Side-chain replacements in a minibinder against a pteridine pyrophosphokinase

The target was 2-amino-4-hydroxy-6-hydroxymethyldihydropteridine pyrophosphokinase, a folate biosynthesis enzyme, from Succinivibrionaceae. The site comprised one face of a helix, the neighbouring strands and several arginine-bearing loops.

Target sequence: MQAIVSLGSNLGDRCANIEEALKTLFNTEGIKEIKTSSLYETLPVGYADQPDFINAACLVETQLSALDFLHVLLNIEQQFKRERLFKNGPRTLDMDLIAYGCEISETQELILPHPRMHERAFVLIPLSEIAPDFKIARHNRTVSELLGLLDKEELNKVKKYLKNE

Starting binder, 88 residues: SSPLYKLLAKARYVDREDDYEEMMRRFEEFERLIEELVESGEISEELRDRLREVIEEFRRRAEDPPSEEDVRRAADEMADIVFEELQQ

All structures, and all judgments of whether a replacement strengthened, weakened or maintained binding, were computed rather than measured.

In the starting model, binder helix 1 ran from Y5, against target H71 and N75, to R16, among target E77, D94 and D96. In the following loop, binder E17 and D18 paired with target R116 and R120. Binder helix 4 set F83 against target N75, Q78 and R82.

1. R16K+E69L+F83I was predicted to diminish binding relative to the starting design, which was retained. Binder R16 had formed salt bridges with the target's acidic cluster and F83 had rested on the target helix, while E69 had no steady partner. The variant could not be placed reliably. Lysine spreads its charge less widely than arginine and isoleucine lacks a flat ring, but neither effect was isolated.

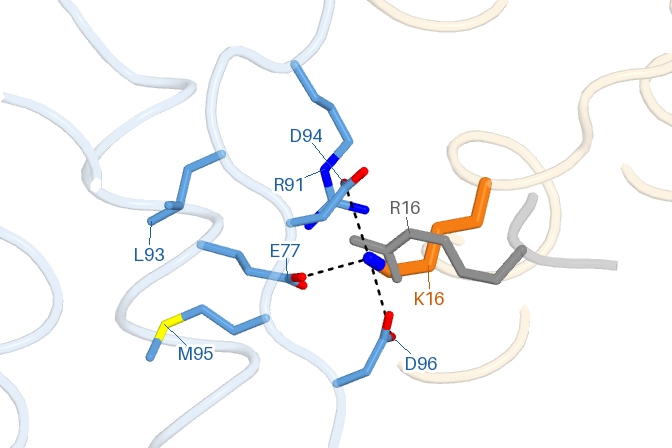
R16K near target E77, D94 and D96, with the old side chain in gray, the new one in orange and target residues in blue. Here and below, any dashes link polar atoms that lie close in one sampled model; the discussion ignores those that don't recur across predictions.

2. V14I+D80E gave a predicted gain and became the best design so far. In binder helix 4, D80 had only grazed target Q78, whereas E80 lay against target R82 and formed a salt bridge with it, plausibly because glutamate reaches one methylene farther. Binder R16 also gained packing against target D96. Binder position 14 made no steady target contact before or after, although it may have contributed indirectly.

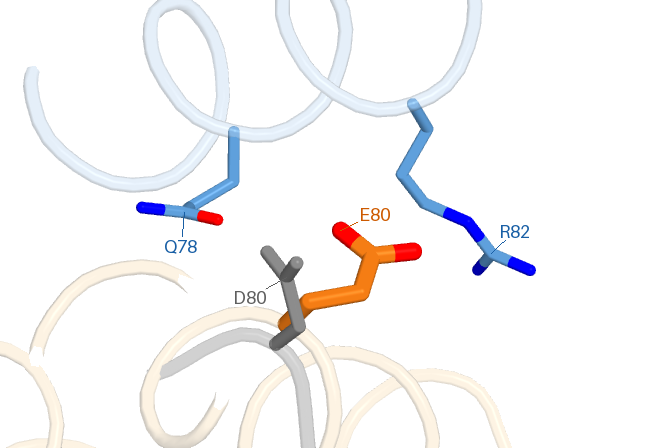
D80E beside target Q78 and R82.

3. K10L was predicted to boost binding and was carried forward with V14I+D80E. Both side chains at this helix 1 position only brushed target Q108, and binder R16 lost its added packing against target D96, so the contacts did not explain the gain. Leucine may have steadied the binder's own fold.

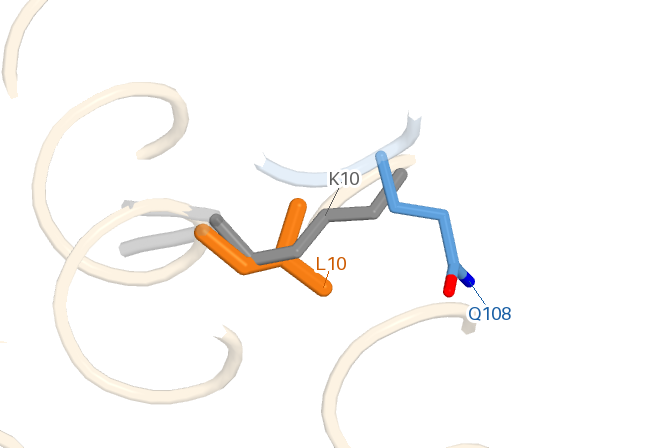
K10L beside target Q108.

4. With Y5F+D19G+F83R, predicted binding was much weaker than for the best design so far, variant 3. No dependable binding arrangement emerged. The replacements removed the hydroxyl of binder Y5, a residue hydrogen-bonded to target N75, put flexible glycine in the loop near target R116, and exchanged the ring beside target R82 for a positive charge. Any of these could have contributed.

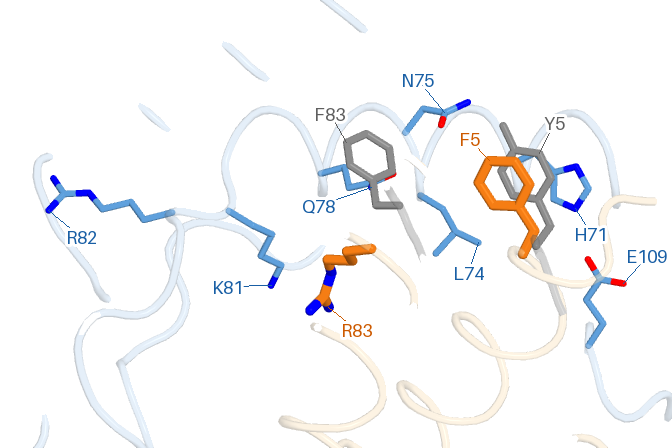
F83R and Y5F with target H71, N75, Q78 and R82.

5. L10K+D76S+E80D brought a large predicted loss. Binder K10 now lay against target Q108, and S76 made a hydrogen bond to target K81 in place of a salt bridge. Binder D80 paired with target K81 and K87, giving up the hold that E80 had on target R82. The new ion pairs apparently did not compensate for undoing two retained replacements and neutralizing position 76.

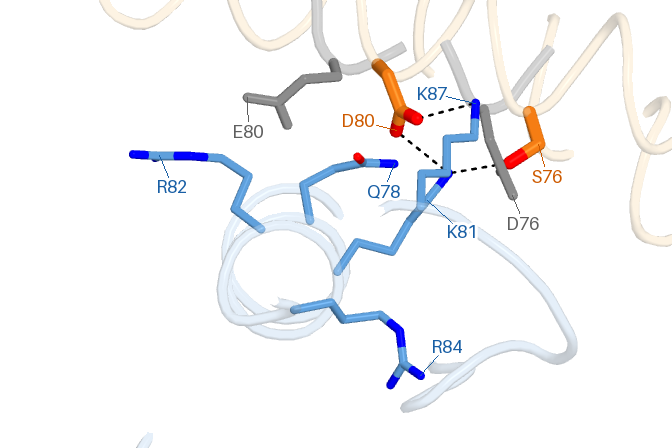
E80D and D76S with target K81, R82 and K87.

6. F83R alone was predicted to be severely damaging. Binder F83 had covered target N75, Q78 and R82; R83 held only Q78, through packing and a backbone hydrogen bond. The binder shifted, and its D76 and E80 lost their salt bridges to target K81 and R82. An uncharged ring probably suited this surface because it could lie across long polar side chains without repelling the basic ones.

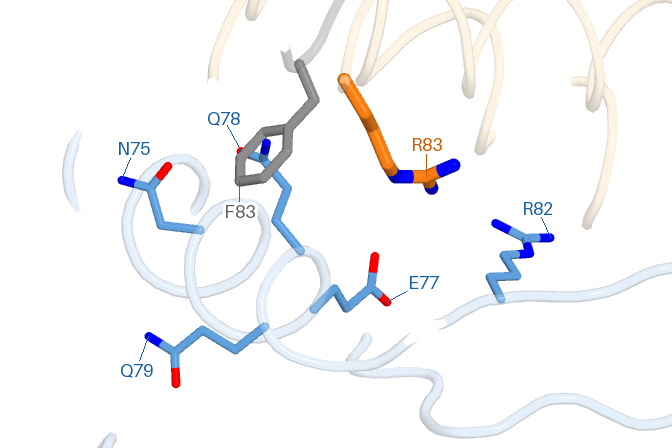
F83R with target N75, Q78 and R82.

7. Y5F+F83R was predicted to diminish binding greatly. Binder F5 lay against target H71 and L74 but lacked the hydrogen bond to N75. Binder R83 contacted target Q78 and sat close to the like charge of target K81, and the salt bridges of binder D76 and E80 were again lost. Because F83R alone had produced a large predicted loss, the cost of Y5F remained unresolved.

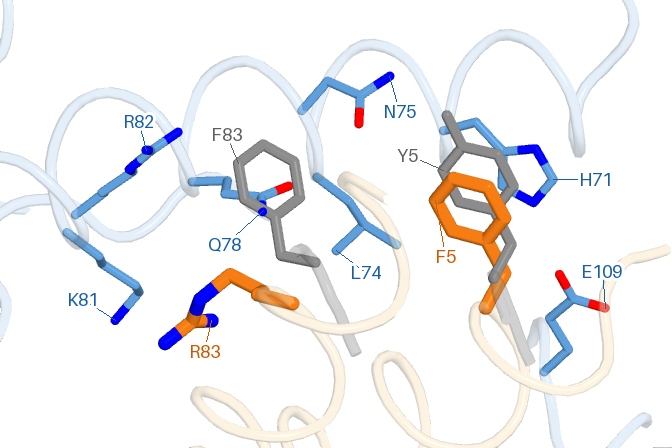
F83R and Y5F with target H71, L74, Q78 and K81.

8. For Y5Q+A79Q, predicted binding was far weaker. Binder Q5 still touched target H71 but lost both packing and hydrogen bonding with N75. In helix 4, binder Q79 hydrogen-bonded to target Q78 and K81, where alanine had scarcely reached Q78, and binder D76 gained a salt bridge to target R84. However, binder E80 lost its salt bridge to target R82 and binder F83 left target N75, suggesting that the new polar contacts were worth less than those lost.

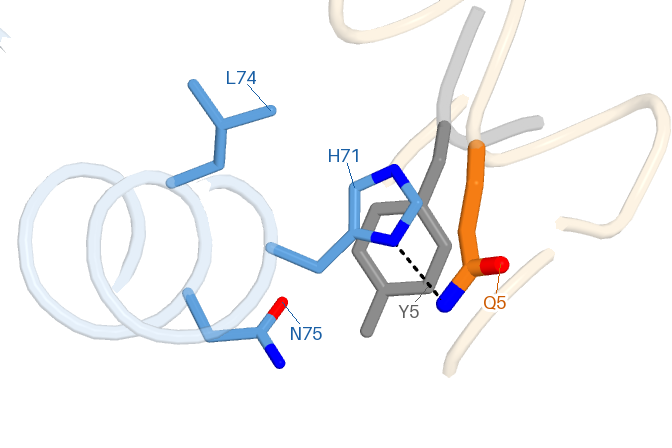
Y5Q with target H71, L74 and N75.

9. E80Y+E84N led to a predicted loss. Binder Y80 only skimmed target Q78, K81 and R84, and binder N84 lacked even the faint contact that E84 then had with target R82. Elsewhere, binder Y13 gained packing against target E109 and L110, while binder D18 approached the like charge of target E119. Removal of the salt bridge from binder E80 to target R82 was a likely cause.

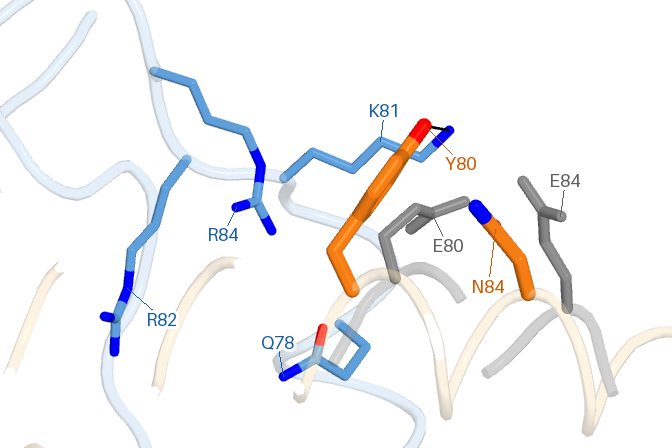
E80Y and E84N with target Q78, K81, R82 and R84.

10. L10M+E17R+F83L was predicted to be highly damaging, and the binder's position became uncertain. Binder E17 had paired with target R116, so arginine would be expected to turn attraction into repulsion. Leucine also offered less surface than binder F83 had laid on the target helix, whereas binder L10 had hardly met the target. The individual effects were not separated.

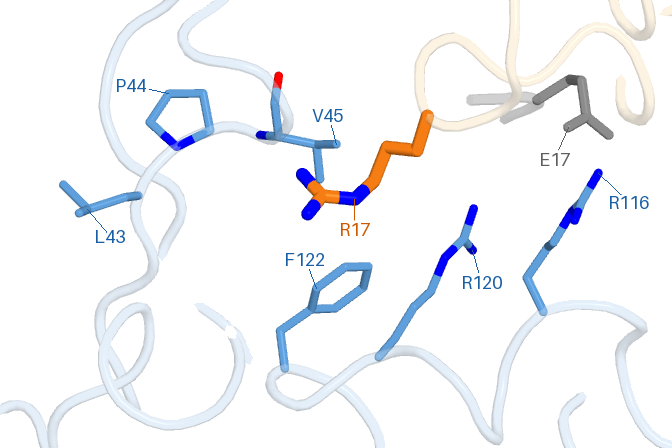
E17R near target R116 and R120, with the variant laid onto the earlier design's pose.

11. Y5L+D18Q+E22G produced a large predicted loss, with no reliable model of the complex. Leucine could not reproduce the hydrogen bond from binder Y5 to target N75, nor glutamine the salt bridge from binder D18 to target R120. Binder E22 had only grazed target R116, but glycine there may have destabilized helix 2.

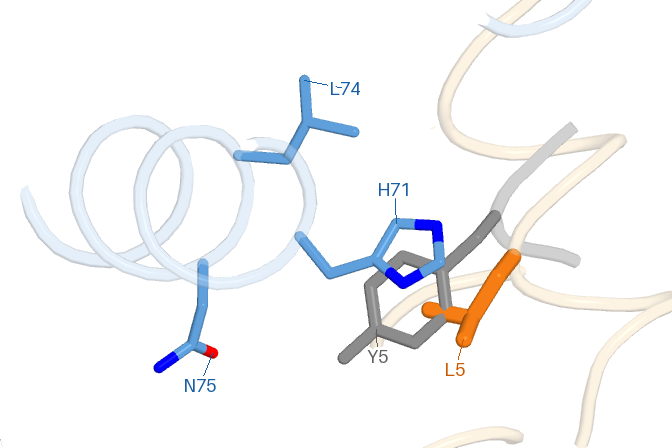
Y5L with target H71, L74 and N75.

12. R12Q+Y13V+E22V left predicted binding much weaker. In the best design so far, binder R12 lay along target L74 and E77, near the like charge of K81; Q12 kept L74 and hydrogen-bonded to target Q78. Binder Y13 had rested on target I111 and hydrogen-bonded to its backbone, whereas neither V13 nor V22 made steady contact. Binder S1, L8 and R16 also lost contacts with target E109, L74 and R120, respectively, suggesting that the shorter side chains loosened helix 1 along its length.

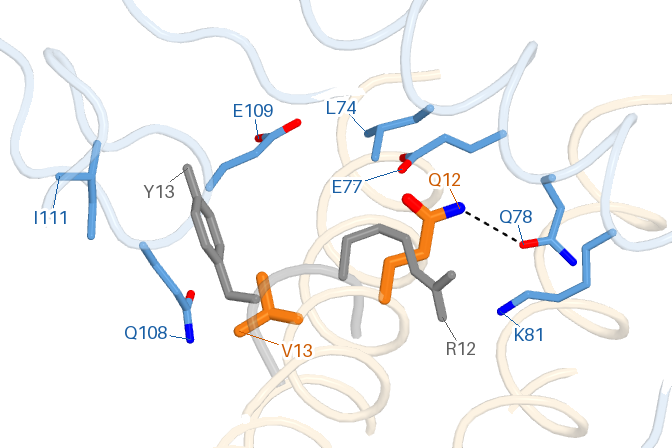
R12Q and Y13V with target L74, E77, Q78 and I111.

13. R12E+R26T+Q87I was predicted to diminish binding sharply, and no trustworthy placement was found. Binder R26 had made only marginal contact with target I111, as had binder Q87 with target Q79 and R82. The charge reversal at binder position 12, next to target E77, was therefore the likeliest cause, although it was not tested alone.

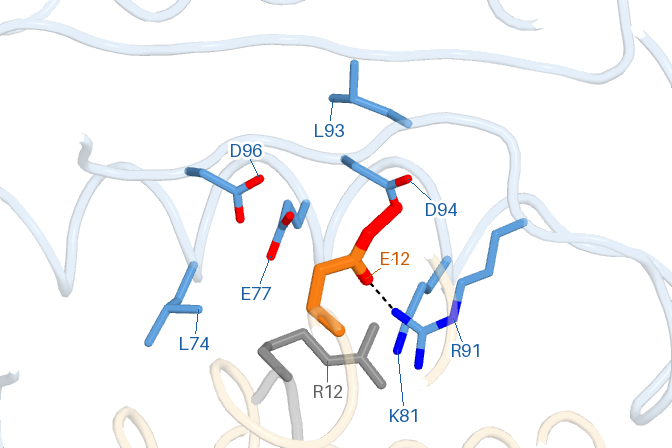
R12E with target L74, E77, D94 and D96.

14. F58L was predicted to be tolerated, with essentially no change, and was not carried forward. Neither residue at this position in binder helix 3 had a steady target partner, consistent with a conservative hydrophobic exchange away from the interface.

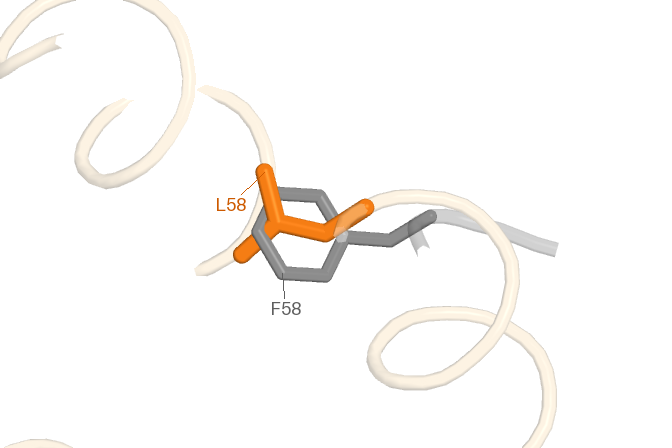
F58L, with no target residue close enough to be drawn.

15. With R12S+D15Y+E80Q, the predicted loss was large and the binding geometry was left unresolved. D15Y removed a negative charge lying close to target D94. Any relief was presumably outweighed, since serine was too short to mimic binder R12 against target L74 and E77, and glutamine could not form a salt bridge with target R82. The bulky tyrosine may also have carried its own cost.

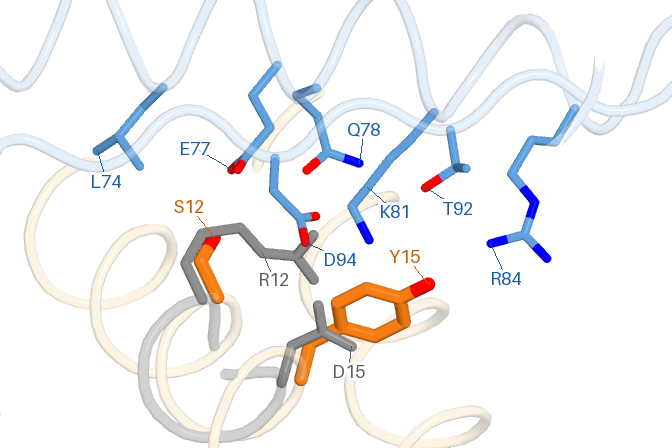
R12S and D15Y near target L74, E77 and D94, with the variant laid onto the earlier design's pose.

16. A11L+D70E+A75V was predicted to be advantageous and succeeded variant 3 as the best design so far. None of these positions, in binder helices 1 and 4, contacted the target steadily before or after. Binder R16 regained packing against target D96, while binder L8 lost it against target L74. Larger hydrophobic side chains may have adjusted how the binder's helices fitted together, but the contacts gave no clear explanation.

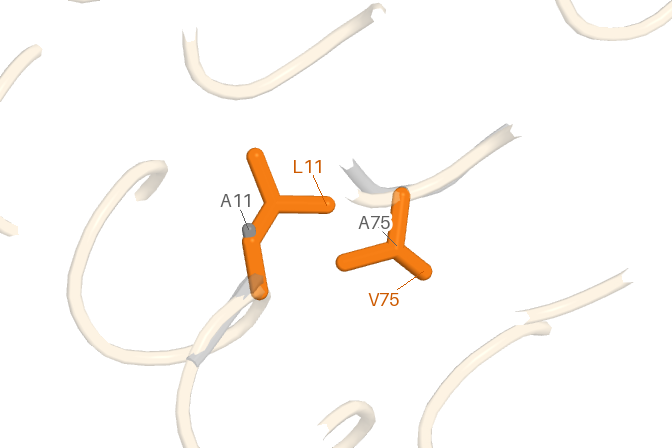
A11L and A75V, with no target residue close enough to be drawn.

17. E29K made predicted binding weaker than that of variant 16 and was not retained. In binder helix 2, E29 had lain against target Q108 and hydrogen-bonded to it, whereas K29 found no steady partner. A carboxylate can accept a hydrogen bond from a glutamine amide and a lysine ammonium group cannot, which probably accounted for the difference.

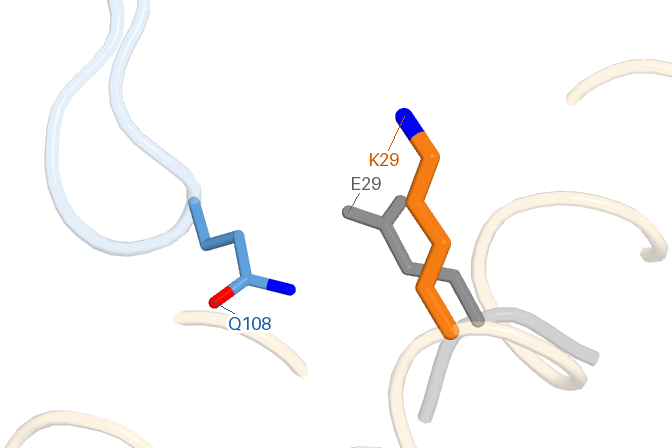
E29K beside target Q108.

The best design overall was variant 16, carrying K10L+A11L+V14I+D70E+A75V+D80E. Its predicted binding was much stronger than that of the starting design, and its interface was modelled with confidence.

Final binder: SSPLYKLLALLRYIDREDDYEEMMRRFEEFERLIEELVESGEISEELRDRLREVIEEFRRRAEDPPSEEEVRRAVDEMAEIVFEELQQ

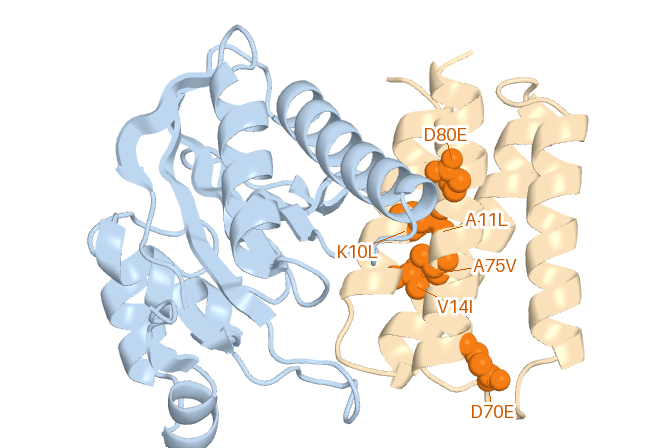
The whole final complex, with the target in pale blue, the binder in pale orange and side chains that differ from the start as orange spheres.

The predictions favored a binder that matched the target's charged patches and laid aromatic rings beside them. On binder helix 1, this meant tyrosine at 5 for target H71 and N75, arginine at 12 along target L74, tyrosine at 13 for target I111, and arginine at 16 for target E77, D94 and D96. Acidic residues at binder positions 17 and 18 complemented target R116 and R120. Glutamate at 29 suited target Q108, glutamate at 80 reached target R82, and phenylalanine at 83 covered the target helix around Q78. Of these preferences, only those at 29 and 83 were isolated by single replacements.

The predictions disfavored positive charge at binder positions 29 and 83. They also disfavored combinations that shortened the interface side chains, removed their rings, or neutralized or reversed their charges, even when new polar contacts formed. Apart from D80E, the retained replacements made little or no target contact and were mostly more hydrophobic, so the predictions favored preserving the main contacts while refining the helices that held them.